Side-chain choices in a minibinder for an IclR-type helix-turn-helix protein

A largely helical surface that mixes hydrocarbon side chains with charged ones poses a double problem: a binder must cover the nonpolar patches without stranding the neighbouring charges away from water. Here that surface belonged to an HTH iclR-type domain-containing protein from Amycolatopsis.

Target sequence: MASDRPASPSVDRTLTVLETLVEAGEGLTLTALARATEIPLATCASIVYTLESRGYARRRVVGRSHFWRATTRLYEIAAPLAGETLPARSR

Starting minibinder, 86 residues: SNGDSPEERRRARRMAAFARLLIEAFKFLNSLGDDPDYEAKLEAFARERVPKLPGSKPGDYPKIVRDLVRIALRLGEEFAAMAAAQ

Predicted complex (target, then binder):
């Protein structure tokens, strides 16, 4: 039995944004993120704020620029379940 | 220097690879929709890819696969809730 239902477009866009932030590593401005993902700027903003509220993304402010990056949230979820010790300090 | 020792670079590469695999697993899960075999398919996906993680040992593969599946399922629930709230 195979599923042919379309994936949730909203979930898919959220995953695309998170993946892009993970791959970038250092951080991206919202404009750079929207360009990289081909997702409209306003939608990218909504997504990164949602990710931030749940701890998956955070921003650094450098002057007037906001640079978004993925956090270690994914690893924090995985490590206790896998028996590994996470660093005690949050970033 | 302290910030880029060989050990720290290995850890950073492992963390990046693990995060990428988690996202790939979640994207795969999302693509399955409500396929009744989604958990078995996600497990097979993980079994194929976990041996490719840097620093992973064969004795750890079953546990890592199990945890990856569990985490991807948890993320699926959380992201579905976020999407429903938008």
């Amino acid at each position: 039995m195979a599923s042919d239902r379309p994936a949730s477009p909203s979930v898919d866009r959220t995953l695309t944004v998170l993946e892009t932030l993970v791959e970038a590593g250092e951080g991206l401005t919202l404009t750079a993120l929207a360009r990289a993902t081909e997702i409209p700027l306003a939608t990218c903003a909504s997504i990164v704020y949602t990710l931030e509220s749940r701890g998956y993304a955070r921003r650094r402010v450098v002057g007037r620029s906001h640079f978004w990056r993925a956090t270690t949230r994914l690893y924090e979820i995985a490590a206790p379940l896998a028996g590994e010790t996470l660093p005690a300090r949050s970033r | 220097s302290n910030g880029d020792s060989p050990e720290e670079r290995r850890r950073a590469r492992r963390m990046a690879a693990f995060a990428r695999l988690l996202i790939e697993a979640f994207k795969f899960l999302n693509s399955l929709g409500d396929d009744p075999d989604y958990e078995a398919k996600l497990e097979a996906f993980a079994r194929e890819r976990v041996p490719k993680l840097p620093g992973s040992k064969p004795g750890d593969y079953p546990k890592i696969v199990r945890d990856l599946v569990r985490i991807a399922l948890r993320l699926g629930e959380e992201f579905a809730a976020m999407a429903a709230a938008q």

All structures and binding effects described here were computed, and none was measured at the bench. The binder met the target mainly through its first and third helices. A script chose the mutations, and each mutant was made from and compared with the best design so far, the incumbent.

Swapped into the starting design, M15H+S31A was predicted to impair binding. In the binder's first helix, Met15 had rested against target Tyr75, while Ser31 only grazed target Ala7. The mutant could not be placed reliably. A polar imidazole may suit the tyrosine less well than a flexible thioether, but the two mutations were not separated.

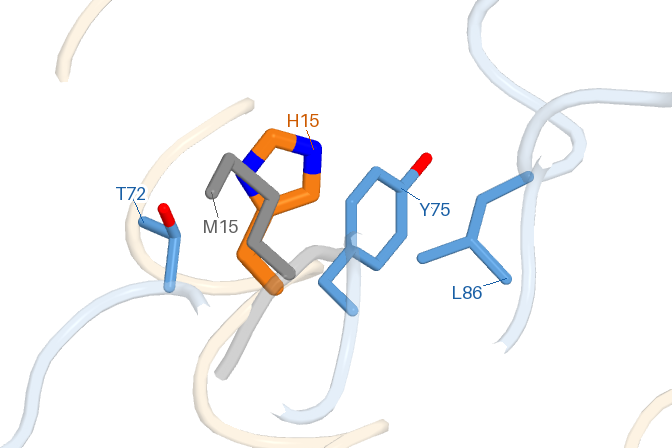
M15H near target Thr72, Tyr75 and Leu86, with the old side chain gray, the new one orange and target residues blue. Only one of the repeated predictions is pictured each time, with dashes for its possible hydrogen bonds; only those that persist from model to model count as bonds in the text.

M15G+K63L+I71A appeared strongly unfavorable to modelled binding. It stripped away the side chain that met target Tyr75 and shortened binder Ile71, which had lain against target Ile77 and Leu81; binder Lys63 had no regular partner. No dependable complex emerged. Lost nonpolar surface and a helix loosened by glycine were both plausible causes.

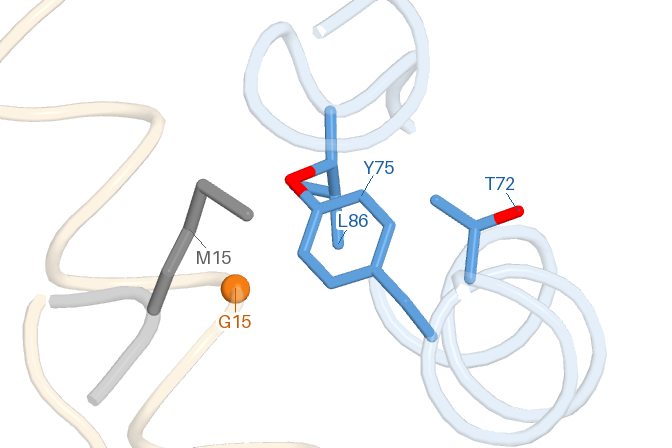
M15G with target Thr72, Tyr75 and Leu86.

As a result of F18P, predicted affinity rose sharply, and this mutant became the incumbent. Phe18, in the binder's first helix, had only brushed target Ala78, whereas proline sat against target Ala82. Binder Met15, Ala19 and Ile23 also gained contacts with target Ala82, Leu74 and Leu15, respectively. Removing the bulky ring probably let the helix settle closer.

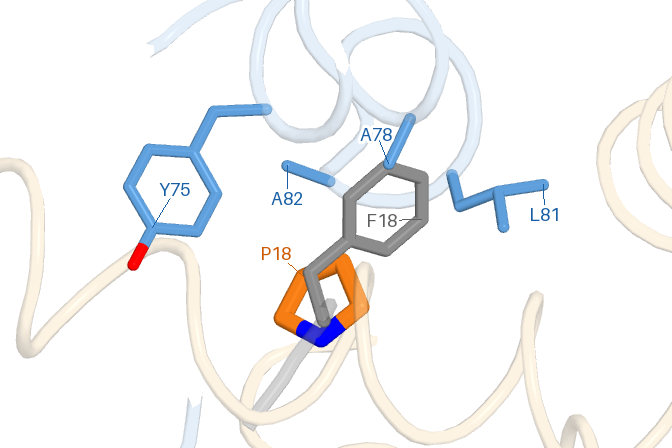
F18P with target Tyr75, Ala78, Leu81 and Ala82.

Introduced into the new incumbent, F26D+F79R severely impaired computed binding. Binder Phe26 had covered target Leu15, and Phe79, on the third helix, had nestled among target Thr14, Leu15, Leu18 and Tyr56. The mutant's placement was uncertain, but burying charges on such a greasy patch would presumably carry a heavy desolvation cost.

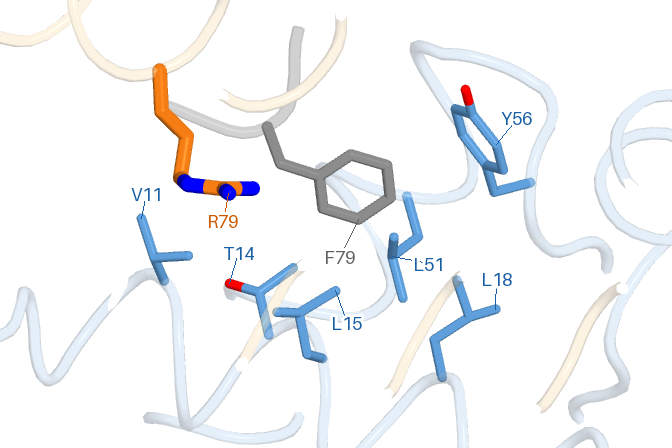
F79R laid onto the earlier design's pose, with target Thr14, Leu15, Leu18 and Tyr56.

N2Y+A19V seemed favorable to predicted binding, and both mutations were carried forward. In the binder's N-terminal loop, Tyr2 made a backbone hydrogen bond to target Arg69 that asparagine had lacked. Binder Val19 kept alanine's partners, target Leu74 and Tyr75, perhaps filling the space better. Binder Glu24 also ceased to crowd the like-charged target Glu19, although binder Ile23 lost target Leu15 and Leu18.

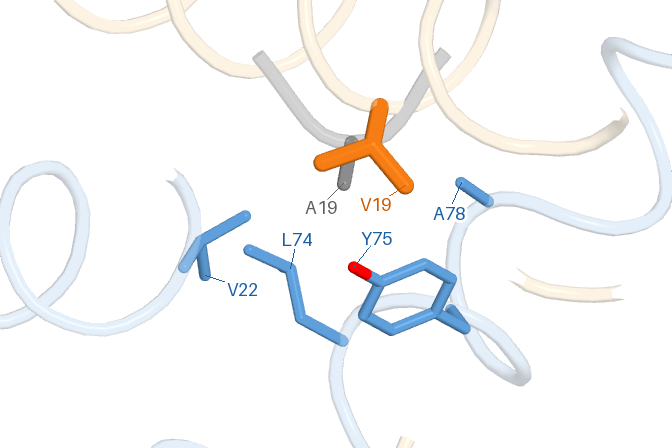
A19V with target Val22, Leu74, Tyr75 and Ala78.

With S56V, expected affinity was essentially neither gained nor lost, so the incumbent stayed. This binder loop position went from having no lasting contact to skimming target Leu81 and Ala82, probably too glancing an approach to matter. Contacts added elsewhere brought no evident advantage.

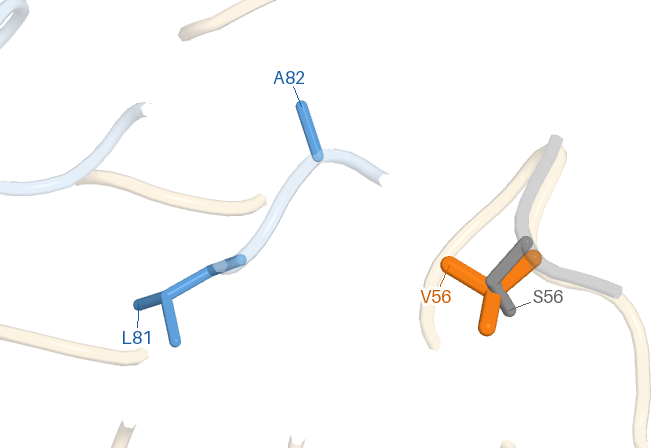
S56V with target Leu81 and Ala82.

Placed in the incumbent, Y2N+I23L+N30D weakened predicted binding. Binder Asn30 had hydrogen-bonded to the backbone of target Ala7 and Ser8; aspartate lost those bonds and put a negative charge near target Asp12, a plausible liability. Binder position 2 also gave up its hydrogen bond, while Leu23 retained isoleucine's contacts with target Glu19 and Leu74.

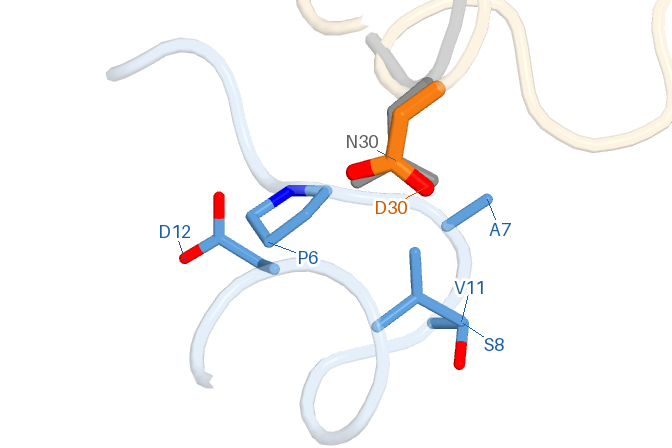
N30D with target Ala7, Ser8, Val11 and Asp12.

S1L+K57Q+I71V looked unfavorable to binding in the model. Binder Leu1 found target Thr72, and loop position 57 remained unengaged. On the third helix, shortening Ile71 exchanged a contact with target Pro80 for one with Ile77, while binder Gln86 lost target Thr50. These mixed shifts did not clearly explain the decline.

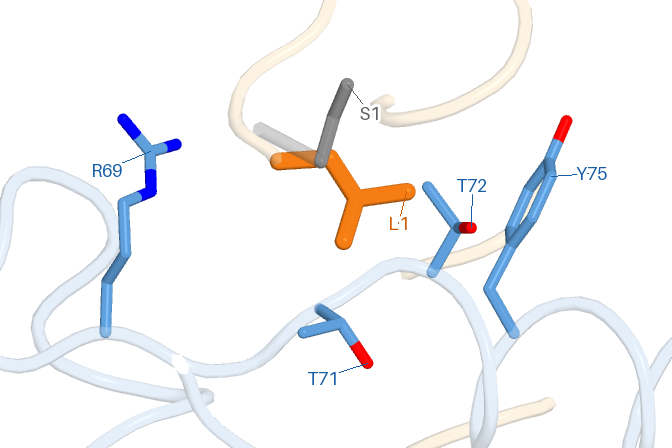
S1L with target Arg69, Thr71, Thr72 and Tyr75.

Predicted affinity fell as a result of R9K+V19I+F79Y. Binder position 9 stayed out of contact, and Ile19 kept target Leu74 and Tyr75. Binder Tyr79 reached target Leu51 but lost Leu18, and the nearby binder Met82 and Ala83 lost target Tyr56 and Ser10, respectively. The added hydroxyl may have shifted the ring in its mostly nonpolar pocket, though it was never tested alone.

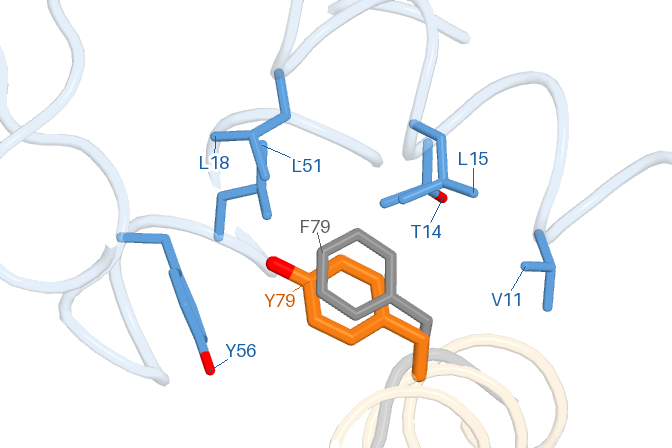
F79Y with target Thr14, Leu15, Leu18, Leu51 and Tyr56.

Swapped into the incumbent, Y2N+I23L+F26L boosted modelled binding, and this mutant took over. Binder Leu23 added target Leu18 to its partners, Leu26 kept target Leu15 while releasing Val11, and binder Lys27 gained a hydrogen bond to target Thr16. The bond from position 2 to target Arg69 proved dispensable. Since Y2N+I23L had fared worse alongside N30D, the accompanying mutation mattered; perhaps the smaller residue at 26 let its helical neighbours seat better.

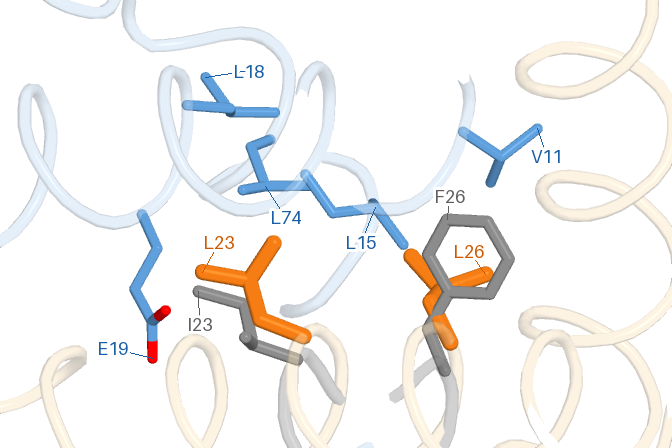
I23L+F26L with target Val11, Leu15, Leu18, Glu19 and Leu74.

D4S seemed inconsequential for computed binding. Binder Asp4 had formed a salt bridge with target Arg69, and serine put nothing in its place. An ion pair on a terminal loop may barely repay the water and flexibility it costs.

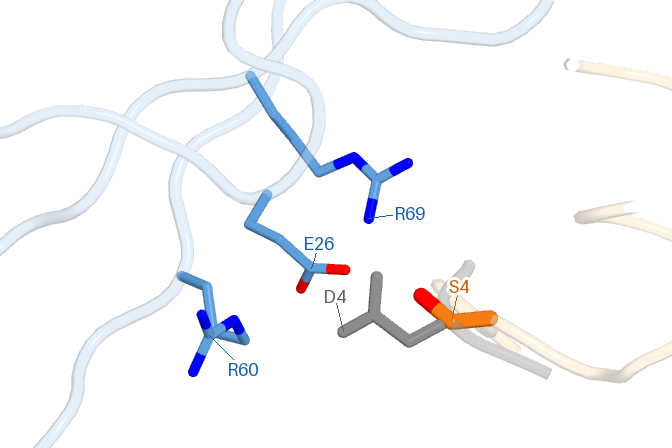
D4S with target Glu26, Arg60 and Arg69.

After G3D+K27Y+D67M, predicted affinity stood about where it had been. Binder Asp3 gained a salt bridge to target Arg58. Binder Tyr27 replaced lysine's salt bridge to target Glu19 with a hydrogen bond, still bonding to target Thr16 and covering Leu15. Binder Met67 leaned on target Pro80 as aspartate had. These looked like roughly even exchanges, and none was kept.

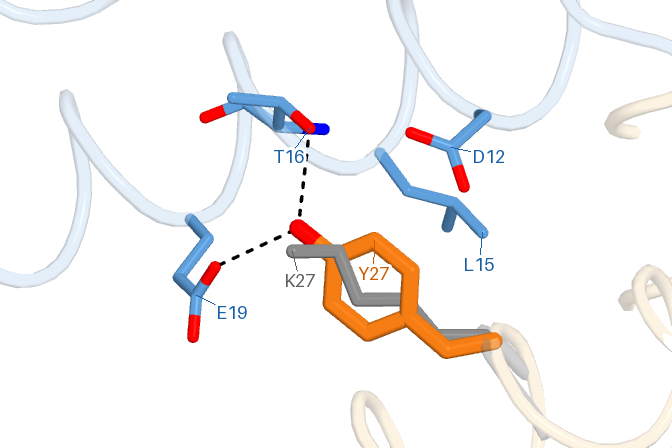
K27Y with target Asp12, Leu15, Thr16 and Glu19.

Put into the incumbent alone, G3D did not appreciably alter modelled binding. Where the binder's glycine had no stable partner, aspartate again paired with target Arg58. Adding a salt bridge on this loop apparently mattered as little as removing one.

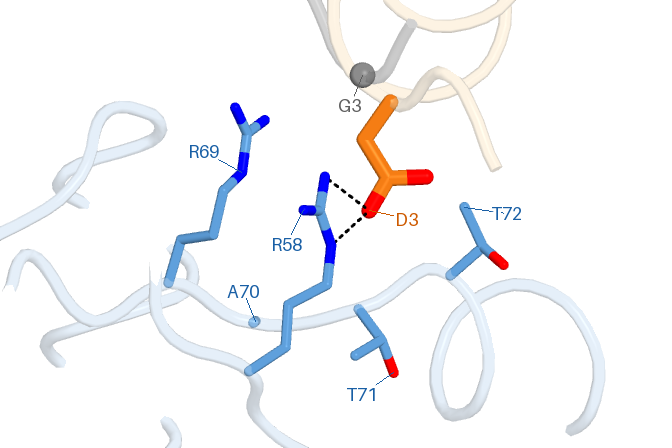
G3D with target Arg58, Arg69 and Thr72.

G3Q+V19F+K27H appeared detrimental to predicted binding. Binder Gln3 hardly reached the target, and His27 hydrogen-bonded to target Asp12 and Glu19 without lysine's salt bridge. Binder Phe19 held target Leu74 and Tyr75 but lost Val22. Further along the helix, binder Leu22 lost target Ala78, and binder Leu23 lost target Leu18 and Leu74. That pattern suggested a large ring propping the helix away, although histidine could have shared the blame.

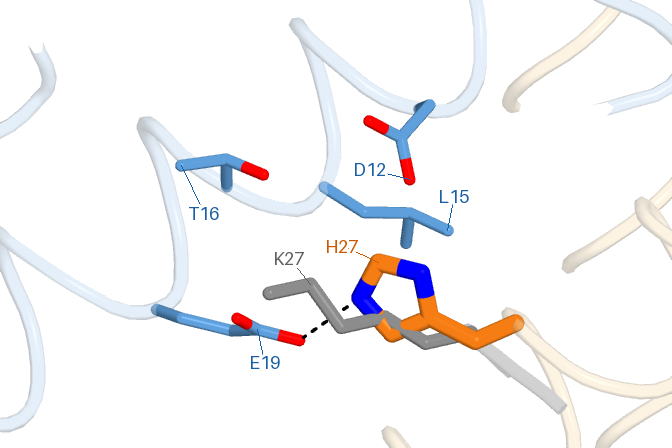
K27H with target Asp12, Leu15, Thr16 and Glu19.

P18I+L23I+K27N brought no real gain or loss in expected affinity. Binder Ile18 met target Leu81 and Ala82 just as proline had, so proline's ring seemed unnecessary. Binder Ile23 lost target Leu18, and binder Asn27 kept target Leu15 but neither of lysine's polar links. A firmer contact between binder Ile71 and target Leu81 may have compensated, but the contacts did not fully explain the tie.

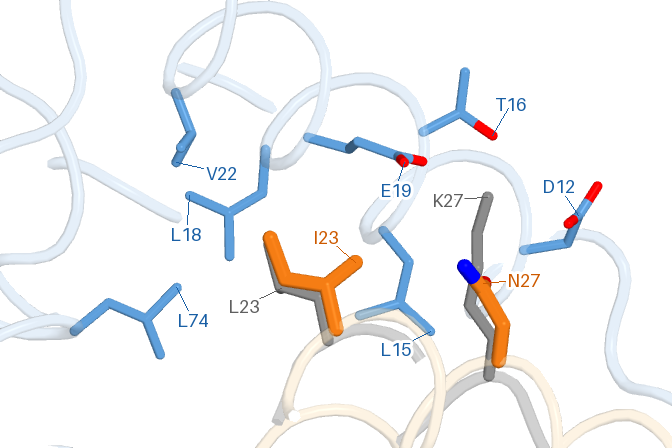
L23I+K27N with target Leu15, Thr16, Leu18, Glu19 and Leu74.

Built into the incumbent, N30R+I71F+Q86T greatly impaired predicted binding. Binder Arg30 gained a salt bridge with target Asp12 but surrendered the hydrogen bond to the backbone of target Ser8. Binder Phe71 pressed on target Ile77, Pro80 and Leu81, which isoleucine had only skimmed, and Thr86 lacked glutamine's hydrogen bonds to target Ser10 and Thr14. Binder Leu23, Lys27 and Asp67 lost contacts too, so added bulk may have disturbed the wider fit.

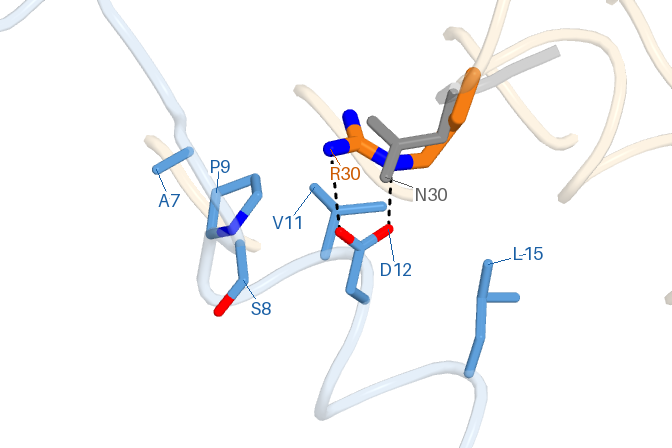
N30R with target Ala7, Ser8, Val11 and Asp12.

G3Y seemed to make little difference to computed binding. Neither glycine nor tyrosine at this binder loop position held a persistent contact, so the ring presumably stayed in solvent.

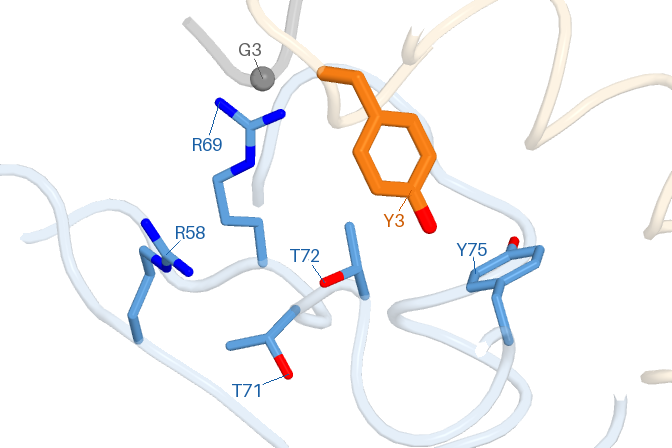
G3Y with target Arg58, Arg69, Thr72 and Tyr75.

Much predicted affinity was lost through L22G+K27E+D60N. Binder Leu22 had rested on target Ala78, binder Lys27 had paired with target Glu19, and binder Asp60 had no consistent partner. With no trustworthy arrangement for the mutant, the likely causes could only be inferred: glycine removed packing and helical stability, while glutamate would face an acidic stretch of the target.

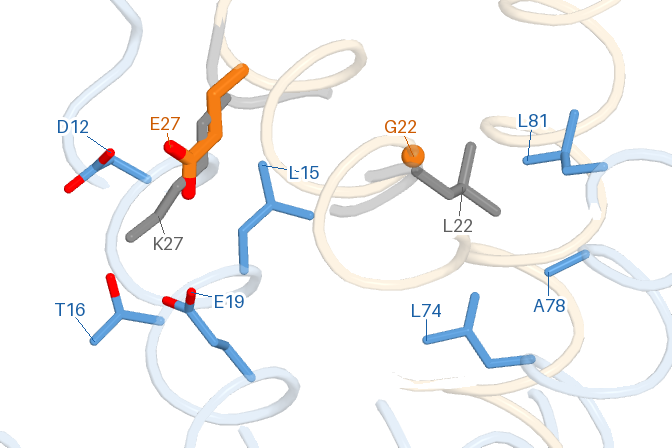
L22G+K27E laid onto the earlier design's pose, with target Asp12, Thr16, Glu19 and Ala78.

Swapped into the incumbent, P18L+V19I+S31E left modelled binding about the same. Binder Leu18 retained target Leu81 and Ala82, binder Ile19 kept target Leu74 and Tyr75 but not Val22, and Glu31, like serine, merely brushed target Ala7. Isoleucine's acceptability here hinted that F79Y had been the greater burden in R9K+V19I+F79Y, although the backgrounds differed.

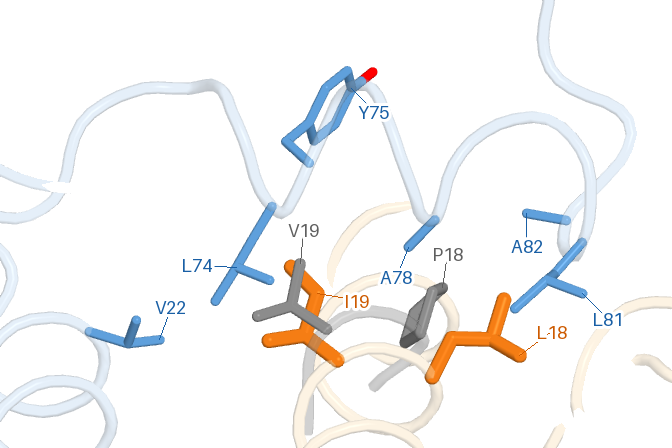
P18L+V19I with target Val22, Leu74, Tyr75, Leu81 and Ala82.

The best design overall was therefore the one produced by Y2N+I23L+F26L. With position 2 back to asparagine, it differed from the start by F18P+A19V+I23L+F26L. It was predicted to bind far better than the starting design, and its interface was modelled with confidence.

Final sequence: SNGDSPEERRRARRMAAPVRLLLEALKFLNSLGDDPDYEAKLEAFARERVPKLPGSKPGDYPKIVRDLVRIALRLGEEFAAMAAAQ

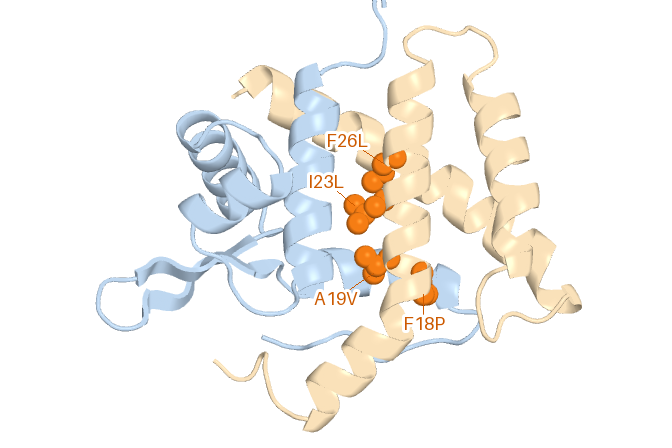
The whole final complex, with the target pale blue, the binder pale orange and side chains that differ from the start as orange spheres.

Taken together, the predictions favored a first helix lined with moderately sized nonpolar side chains. Binder Met15 covered target Tyr75, Ala78 and Ala82. Position 18 did much better with proline than phenylalanine, and accepted leucine or isoleucine in combination with other mutations. Binder Val19, Leu22, Leu23 and Leu26 continued that stripe across target Val22, Leu74, Ala78, Leu18 and Leu15. On the third helix, the preferred design kept Phe79 among target Thr14, Leu15, Leu18 and Tyr56, supported by binder Met82, while binder Ile64, Leu68 and Leu75 covered target Leu81 and Ile77. Every mutant that replaced binder Ile71 did worse, though none changed it alone.

Around this core, the predictions favored matched polar groups: binder Asn30 against the backbone of target Ser8, Gln86 beside target Ser10 and Thr14, and lysine at 27 near target Glu19, with tyrosine or asparagine tolerated there. Binder Glu78 paired with target Arg54 and Arg73 but was never varied, and salt bridges from the N-terminal loop counted for little. The features to avoid, inferred mostly from combined mutations, were charges at binder positions 26 and 79, acids at 27 and 30, glycine in the first helix's contact face, and aromatic bulk at 18, 19 or 71.